The surface covered by the binder ran along one helix of the bacterial putative quinol monooxygenase YgiN, through the loop that follows it and onto the start of a strand. It offered a mixture of nonpolar side chains, polar and acidic groups, and exposed backbone. The binder was a 74-residue helical minibinder. Every structure and binding outcome here is a prediction from a modeled interface, not a measurement.

Target sequence: MIFVIADIELAEGKQAAFLEAFHQLVPQVLAEDGCIEYGPAVDEETDIPVQVKNGSQIVTVMEKWESVDALKAHLAAPHMTTYREQVADLVKGTTIKVLKPA

Starting binder sequence: SALAAAMRRFVALFQQFAALIRQERPREARRVVRQLEEILRRFPKLKEKWGPALGPMKKKFERMKERVHRRRNQ

Predicted starting complex, target first:
């Protein structure tokens, strides 16, 4: 089991449009073999002093996969190619962290 | 719109269904999948889009129910 944290940087003012497209993707990904968790996240409003806020131009995707092989299959899936084309004008960049339980 | 609200609700319930399957909570997962099916019945455009995803998830649910049953019989 692995954790993946993806930060998706958006063009200014595009969060609502991006989330609309991303929500359409989520059920398809959750149905993939080896997908354990998959969903978008944004800042929670808190008074916790050490909280770092991403702001409205970052959407974080919280993921769990059974294996790196499952993650690689996901990245190559046809619905991911369709998604990337659909959001190309909304997304400025994506970074991921791939982590294992310690 | 009503369609947009239904889409958001479906996605939230689908994530909840996946979580309940992982937590091995079959009674709660059953209640959630019935709500998912109701949304798809009421919104044919969503059924076309997400019906194909629901089948594989229901198979994950059936496998989970089998694991829970086997554990009770050990």
């Amino acid at each position: 089991m692995i954790f993946v944290i993806a930060d998706i940087e958006l063009a200014e003012g595009k969060q609502a449009a991006f989330l609309e497209a991303f929500h359409q993707l989520v059920p398809q990904v959750l149905a993939e073999d080896g997908c354990i968790e998959y969903g978008p996240a944004v800042d929670e409003e808190t008074d916790i002093p050490v909280q770092v806020k991403n702001g409205s131009q970052i959407v974080t995707v919280m993921e769990k996969w059974e294996s790196v092989d499952a993650l690689k299959a996901h990245l190559a899936a046809p619905h991911m190619t369709t998604y990337r084309e659909q959001v190309a004008d909304l997304v400025k960049g994506t970074t991921i962290k791939v982590l294992k339980p310690a | 719109s009503a369609l947009a609200a239904a889409m958001r609700r479906f996605v939230a319930l689908f994530q909840q269904f996946a979580a309940l399957i992982r937590q091995e909570r079959p009674r709660e997962a059953r209640r959630v999948v019935r709500q998912l099916e109701e949304i798809l019945r009421r919104f044919p455009k969503l059924k076309e889009k997400w019906g194909p995803a629901l089948g594989p998830m229901k198979k994950k649910f059936e496998r989970m129910k089998e694991r829970v049953h086997r554990r009770r019989n050990q």

In the starting model, binder helix 1 laid Met7, Phe10, Val11, Phe14, Gln15 and Ala18 along the target helix between His23 and Leu30, while binder Arg22 reached Ile36 and Glu37 on the target strand. From binder helix 3, Lys49 and Trp50 met target Gln24, Met57 rested on target Leu30 and Ala31, and Lys60 reached the backbone where the target helix gave way to the loop. A script chose the swaps, and each mutant was built on and compared with the best design so far, called the template.

The p.Lys49Arg mutant was neither favored nor disfavored by the calculation. Binder Lys49 had hydrogen-bonded to target Gln24, and arginine kept that bond while adding some packing against the same residue. Both side chains are long, positively charged hydrogen-bond donors, which probably made them interchangeable here. The starting design remained the template.

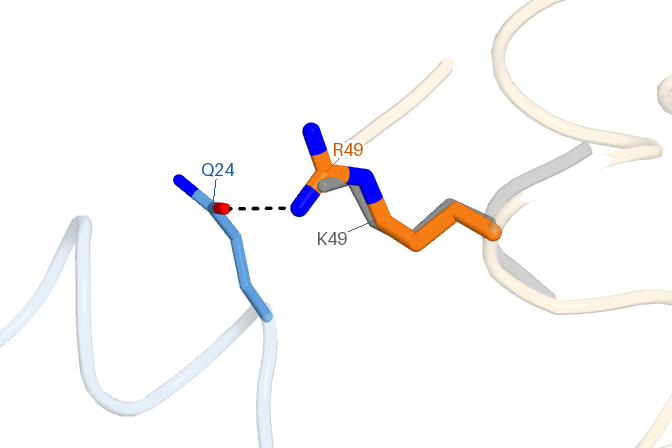
The p.Lys49Arg swap beside target Gln24, with the old side chain in gray, the new one in orange and the target in blue. Each close-up shows one of several predicted models, with close polar atoms joined by dashes; a bond that most other predictions lack is treated as absent in the text.

With p.Ala18Tyr, the design was strongly disfavored. The methyl group of binder Ala18, on helix 1, had sat against target Leu30, whereas the tyrosine mutant could not be placed on the target with confidence. A likely reason was lack of room, since a phenol ring is hard to fit where a helix approaches closely enough for alanine to make contact. Alanine stayed.

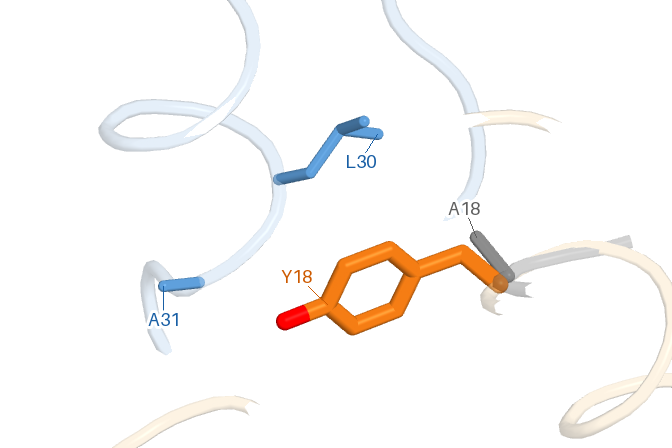
The p.Ala18Tyr swap with target Leu30 and Ala31.

The calculation strongly disfavored p.Phe14Ile + p.Lys60Ala. In the template, binder Phe14 covered target Pro27 and Leu30, and binder Lys60 hydrogen-bonded to the backbone of target Leu30, Glu32 and Cys35. The mutant had no dependable bound arrangement. It had given up both an aromatic surface on helix 1 and a charged donor on helix 3, so this result could not divide the blame between them. Neither swap was kept.

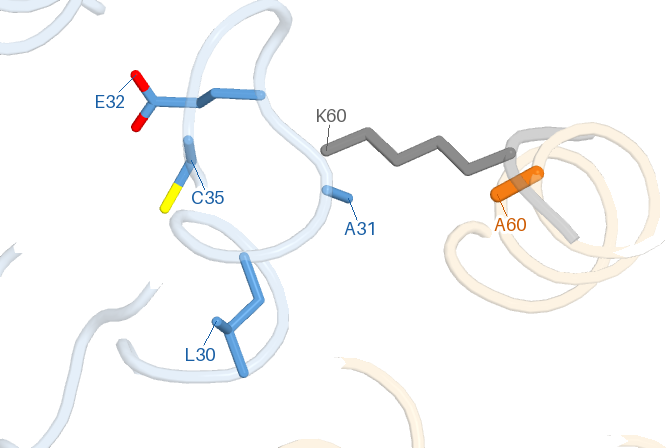
The p.Lys60Ala swap, laid onto the template's pose, with target Leu30, Ala31, Glu32 and Cys35.

The pair p.Met7Gln + p.Phe10Lys was heavily disfavored. Early in helix 1, binder Met7 had leaned on target Gln24 and binder Phe10 on target Pro27. After the swaps, the binder's position was too uncertain for new contacts to be read. An amide and a charged amine cost more to remove from water than the nonpolar groups they replaced, which may have loosened this end of the interface, though neither swap was tested alone. The template was unchanged.

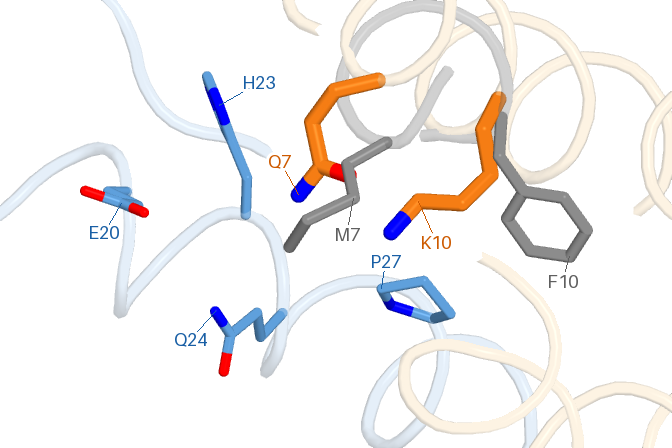
The p.Met7Gln + p.Phe10Lys swaps with target Glu20, His23, Gln24 and Pro27.

The single swap p.Lys60Leu was disfavored by a wide margin. Leucine has no side-chain donor to replace the bonds from binder Lys60 to the backbone of target Leu30, Glu32 and Cys35, and no reliable complex emerged. At the end of a helix, backbone carbonyls lack their usual partners and make a good site for a lysine's ammonium group. Losing that cap plausibly explained the result, and Lys60 was retained.

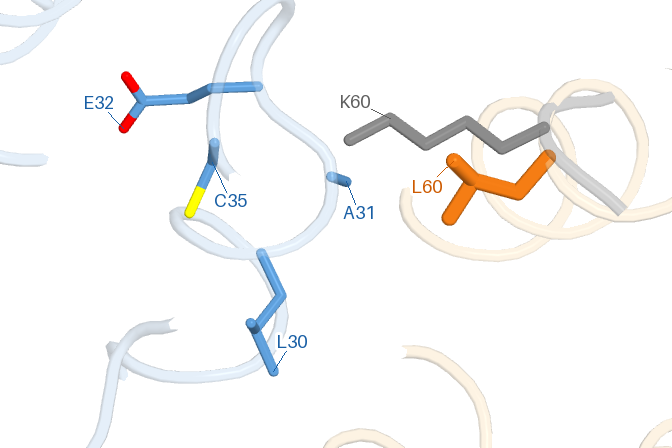
The p.Lys60Leu swap, superimposed on the template's pose, near target Leu30, Ala31, Glu32 and Cys35.

The p.Trp50Tyr mutant was strongly favored by the calculation. On helix 3, binder Trp50 had hydrogen-bonded to the backbone of target Gln24 and lain against Gln24 and Pro27, and tyrosine did the same. The contacts therefore did not explain the gain. Perhaps the smaller ring fitted more comfortably, or its hydroxyl met the backbone at a better angle than the indole NH had. This mutant became the template.

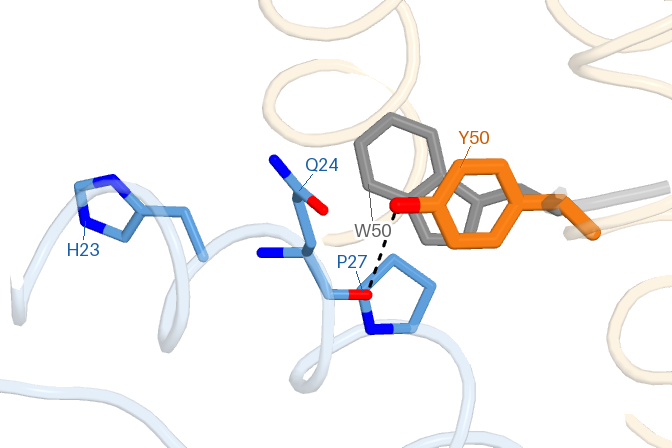
The p.Trp50Tyr swap with target His23, Gln24 and Pro27.

On the new template, p.Lys60Ile was strongly disfavored. Binder Lys60 had still been bonded to the backbone of target Leu30, Glu32 and Cys35, and with isoleucine the model gave no trustworthy placement. Two different aliphatic side chains had now fared alike as single swaps, suggesting that the missing amine mattered more than the shape of its replacement. The swap was dropped.

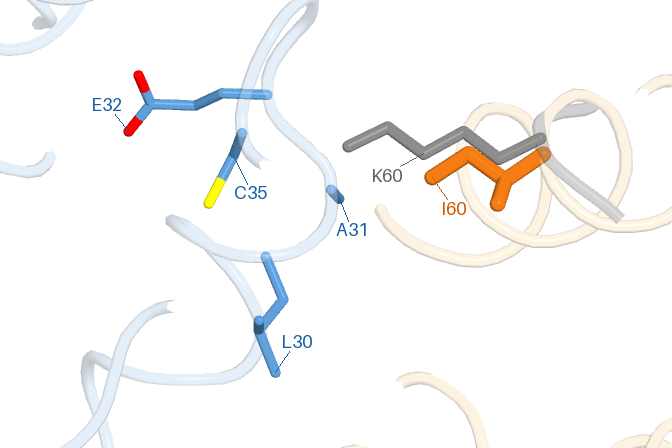
The p.Lys60Ile swap, laid onto the template's pose, beside target Leu30, Ala31, Glu32 and Cys35.

The calculation favored p.Gln15Leu. Binder Gln15, on helix 1, had hydrogen-bonded to the backbone of target Tyr38 in the starting design, but in the current template it only rested against target Val26. Leucine contacted both Val26 and Leu30, and binder Tyr50 also gained packing against target Gln28. A nonpolar side chain probably suited the valine and leucine better than an amide with no bond to the target. Leu15 was carried forward with Tyr50.

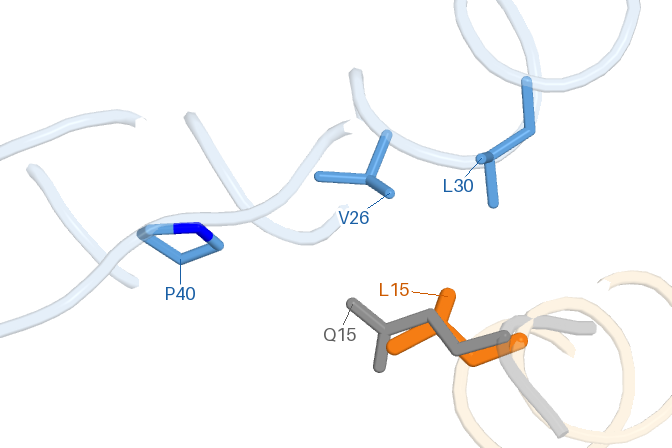
The p.Gln15Leu swap with target Val26, Leu30 and Pro40.

At the same position, p.Leu15Trp came out about level with the template. Tryptophan kept the contact with target Val26, gave up Leu30 and extended to target Tyr38, Gly39 and Pro40. There was evidently room for a large ring, but the newly covered surface may only have made up for what was lost. Leucine stayed in the template.

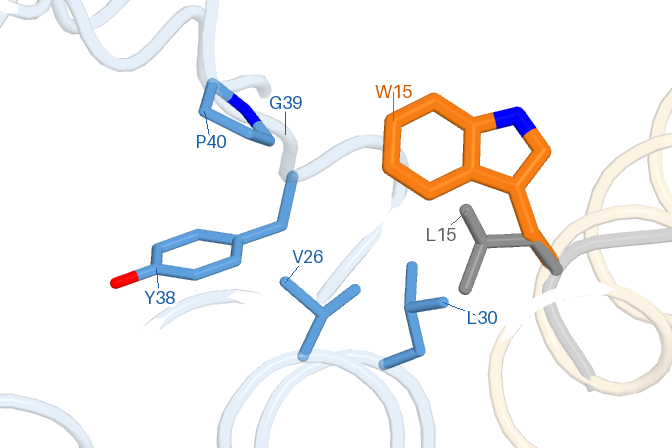
The p.Leu15Trp swap with target Val26, Leu30, Tyr38, Gly39 and Pro40.

The p.Pro56Tyr mutant was heavily disfavored by the calculation. Binder Pro56, in helix 3, only grazed target Ala31, and tyrosine did no more, so the contacts left the drop unexplained. One possibility was that a bulky ring at the rim disturbed the way helix 3 settled against the target. The swap was not kept.

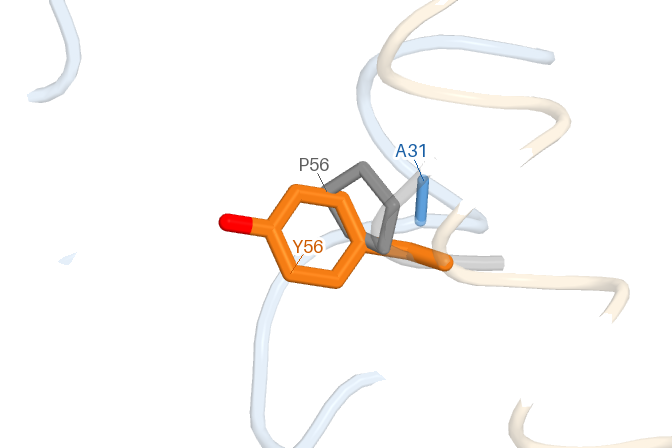
The p.Pro56Tyr swap beside target Ala31.

Together, p.Tyr50Asn + p.Met57Tyr were strongly disfavored. Binder Tyr50 had bonded to the backbone of target Gln24 while covering Pro27 and Gln28, and binder Met57 had lain over target Leu30 and Ala31. The mutant yielded no convincing complex. Asparagine may have been too short to do the tyrosine's work, and a rigid ring at position 57 may have fitted less well than flexible methionine. Either or both could have been responsible, and the template stood.

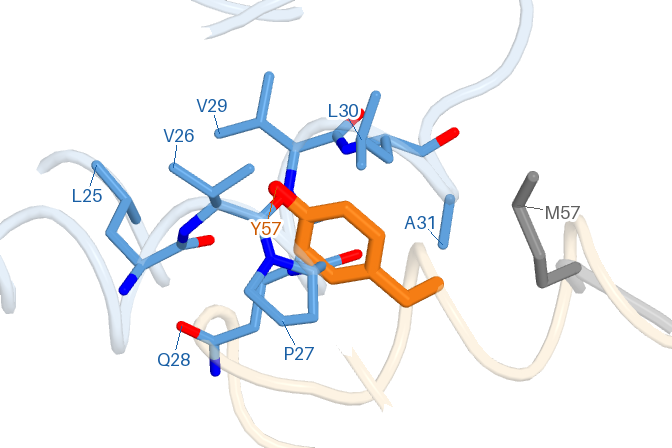
The p.Met57Tyr swap, placed on the template's pose, with the target stretch from Leu25 to Ala31.

The combination p.Val11Ile + p.Pro56Gly was favored by the calculation. On helix 1, binder Val11 had contacted target His23 and Pro27, and isoleucine, one carbon larger, reached Gln24 as well. Binder Gly56, like the proline before it, merely brushed target Ala31. Some packing was lost elsewhere, as binder Leu15 parted from target Val26, binder Ala18 from target Leu30, and binder Met57 from target Ala31. Fuller packing at position 11 was a plausible source of the gain, as was a freer backbone at 56, but no mutant separated the two. Both swaps entered the template.

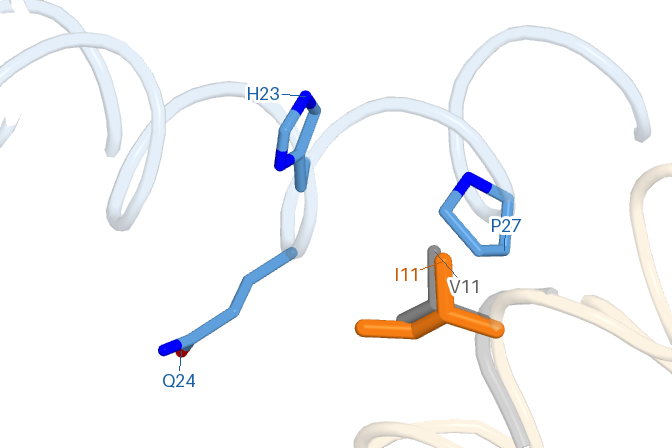
The p.Val11Ile swap with target His23, Gln24 and Pro27.

Made on its own, p.Phe14Ile was disfavored. The ring of binder Phe14 had spanned target Pro27 and Leu30, whereas isoleucine reached only Pro27. Binder Ala18 and Met57 regained their contacts with target Leu30 and Ala31, respectively, without making up the difference. Being nonpolar was apparently not enough at this position, where the reach of the ring also seemed to count. Phe14 was kept.

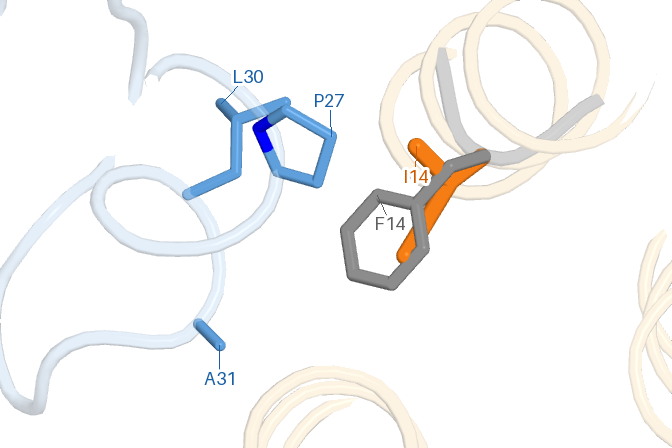
The p.Phe14Ile swap with target Pro27, Leu30 and Ala31.

The calculation disfavored p.Phe14Asn by a wide margin. Asparagine likewise held on to target Pro27 and lost Leu30. Elsewhere, binder Phe10 settled against target Pro27, binder Ala18 met target Leu30, and binder Arg63 formed a salt bridge with target Asp33, yet these additions did not rescue the mutant. The larger penalty than with isoleucine probably reflected a side chain that was polar as well as short, set against a nonpolar patch. The template did not change.

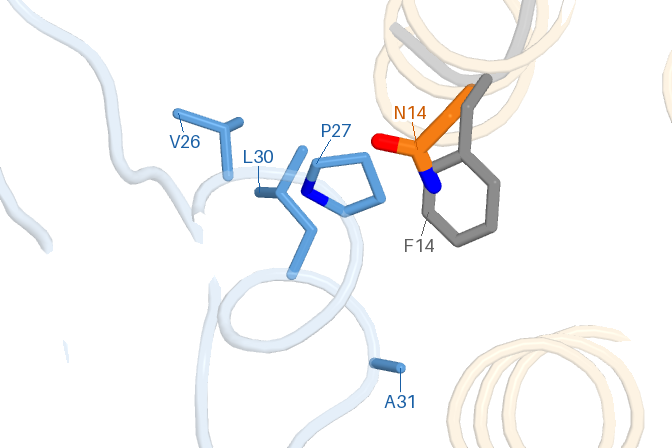
The p.Phe14Asn swap with target Val26, Pro27, Leu30 and Ala31.

Repeated on the current template, p.Lys49Arg made no appreciable difference to the calculation. Binder Lys49 by now only skimmed target Gln24 and Gln28, and arginine restored a hydrogen bond to Gln24. A bond at the edge of an interface competes with water, which may be why this one brought no clear benefit. Lysine remained.

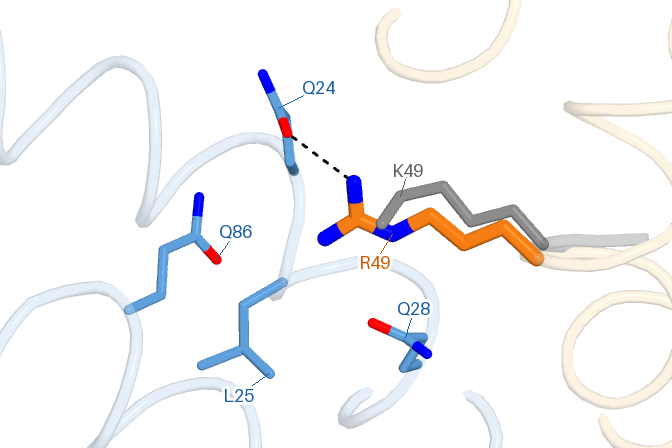
The p.Lys49Arg swap with target Gln24, Leu25, Gln28 and Gln86.

The p.Lys49Leu mutant was neither favored nor disfavored. Where binder Lys49 had lightly touched target Gln24 and Gln28, leucine made only a glancing contact with Gln28. Removing both the charge and the donor had little effect, which suggested that this lysine, unlike Lys60, contributed little to predicted binding. The swap was not adopted.

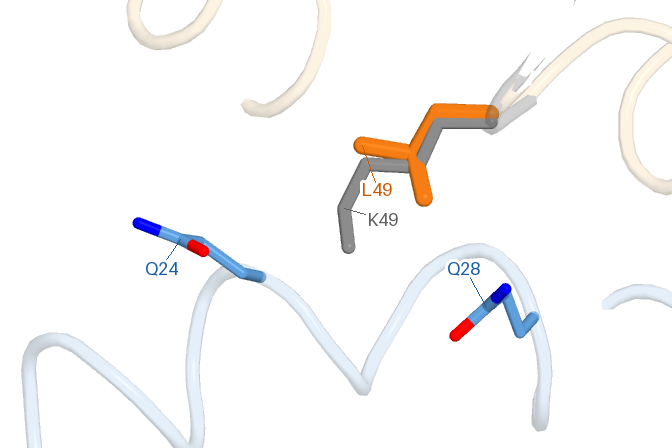
The p.Lys49Leu swap with target Gln24 and Gln28.

With p.Ile11Lys, the design was strongly disfavored by the calculation. Binder Ile11 had nestled against target His23, Gln24 and Pro27, and lysine scarcely reached any of them. The salt bridge from binder Arg63 to target Asp33 appeared here too, again without compensating. A compact, branched hydrocarbon seemed to fill this site in a way that a flexible chain, with a charged tip drawn toward water, could not. Ile11 stayed.

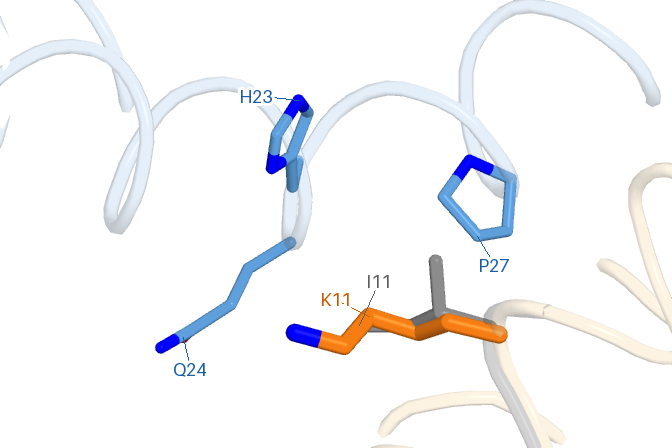
The p.Ile11Lys swap with target His23, Gln24 and Pro27.

The calculation was about indifferent to p.Met7Leu. Leucine lay against target Gln24 as binder Met7 had, consistent with a site that accepted either medium-sized nonpolar side chain. Farther along helix 1, binder Arg22 lost its salt bridge to target Glu37, hinting that the bridge was either a modest contributor or offset by something else. The template kept methionine.

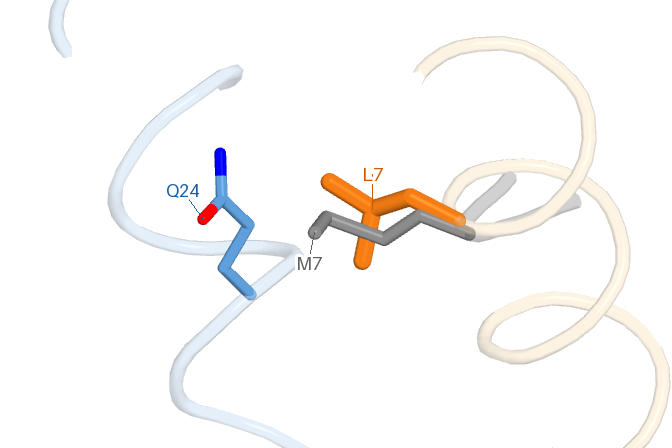
The p.Met7Leu swap beside target Gln24.

The p.Gly56Tyr mutant was disfavored. Binder Gly56 had hardly met target Ala31, whereas tyrosine packed against it, and binder Leu15 gained contact with target Leu30. The added contacts did not account for the poorer result. Tyrosine had now lost to both proline and glycine here, which suggested a cost to bulk at this position whether or not the ring found the target. Glycine was retained.

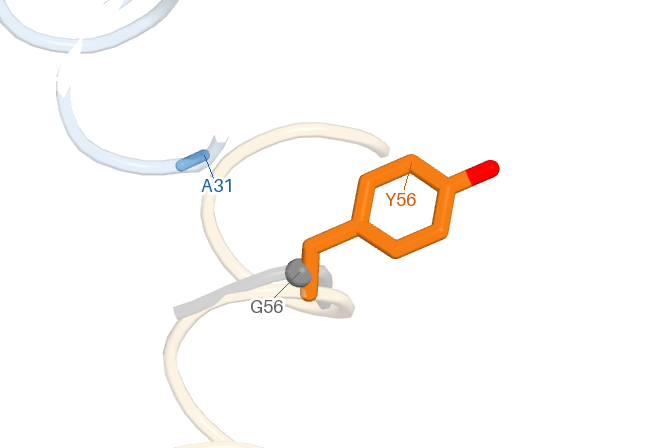
The p.Gly56Tyr swap beside target Ala31.

The best design of the series carried p.Val11Ile + p.Gln15Leu + p.Trp50Tyr + p.Pro56Gly. It was strongly favored by the calculation over the starting design, and its interface was predicted with confidence.

Final binder sequence: SALAAAMRRFIALFLQFAALIRQERPREARRVVRQLEEILRRFPKLKEKYGPALGGMKKKFERMKERVHRRRNQ

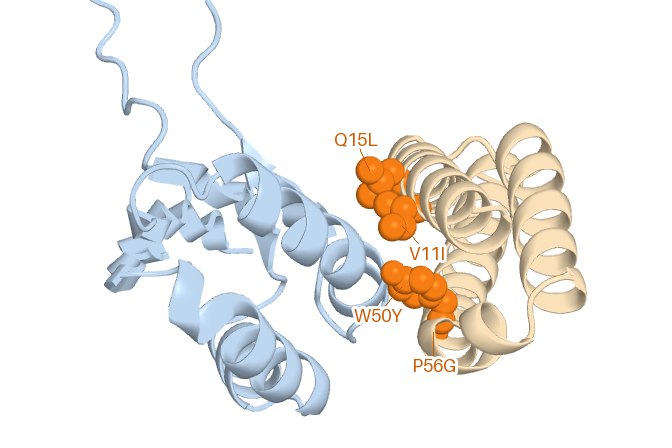
The whole final complex, with the target in pale blue, the binder in pale orange and the side chains that differ from the start as orange spheres.

Overall, the predictions favored a binder that covered the target helix around Pro27 and Leu30 with well-fitted nonpolar side chains and offered donors to the nearby backbone. On binder helix 1, that meant a branched aliphatic residue at 11, against target His23, Gln24 and Pro27, and phenylalanine at 14, spanning target Pro27 and Leu30. On binder helix 3, it meant tyrosine in preference to tryptophan at 50, bonded to the backbone of target Gln24, and lysine at 60, bonded to the backbone of target Leu30, Glu32 and Cys35. The modeled interface was completed by binder Met7 on target Gln24, binder Ala53 on target Gln28, binder Met57 on target Leu30, and binder Arg22 on target Ile36 and Glu37, though their separate worth was not established.

The predictions left more freedom at the binder's edges. Position 7 accepted methionine or leucine, position 49 accepted lysine, arginine or leucine, and position 15 did better with leucine than glutamine, with tryptophan about equal to leucine. They argued against tyrosine at 18 or 56, lysine at 11, a shorter or polar side chain at 14, and an aliphatic residue in place of Lys60. Polar swaps at 7 and 10 together were also disfavored, as was asparagine at 50 paired with tyrosine at 57. Extra contacts around the rim did not make up for lost packing at binder positions 11 and 14.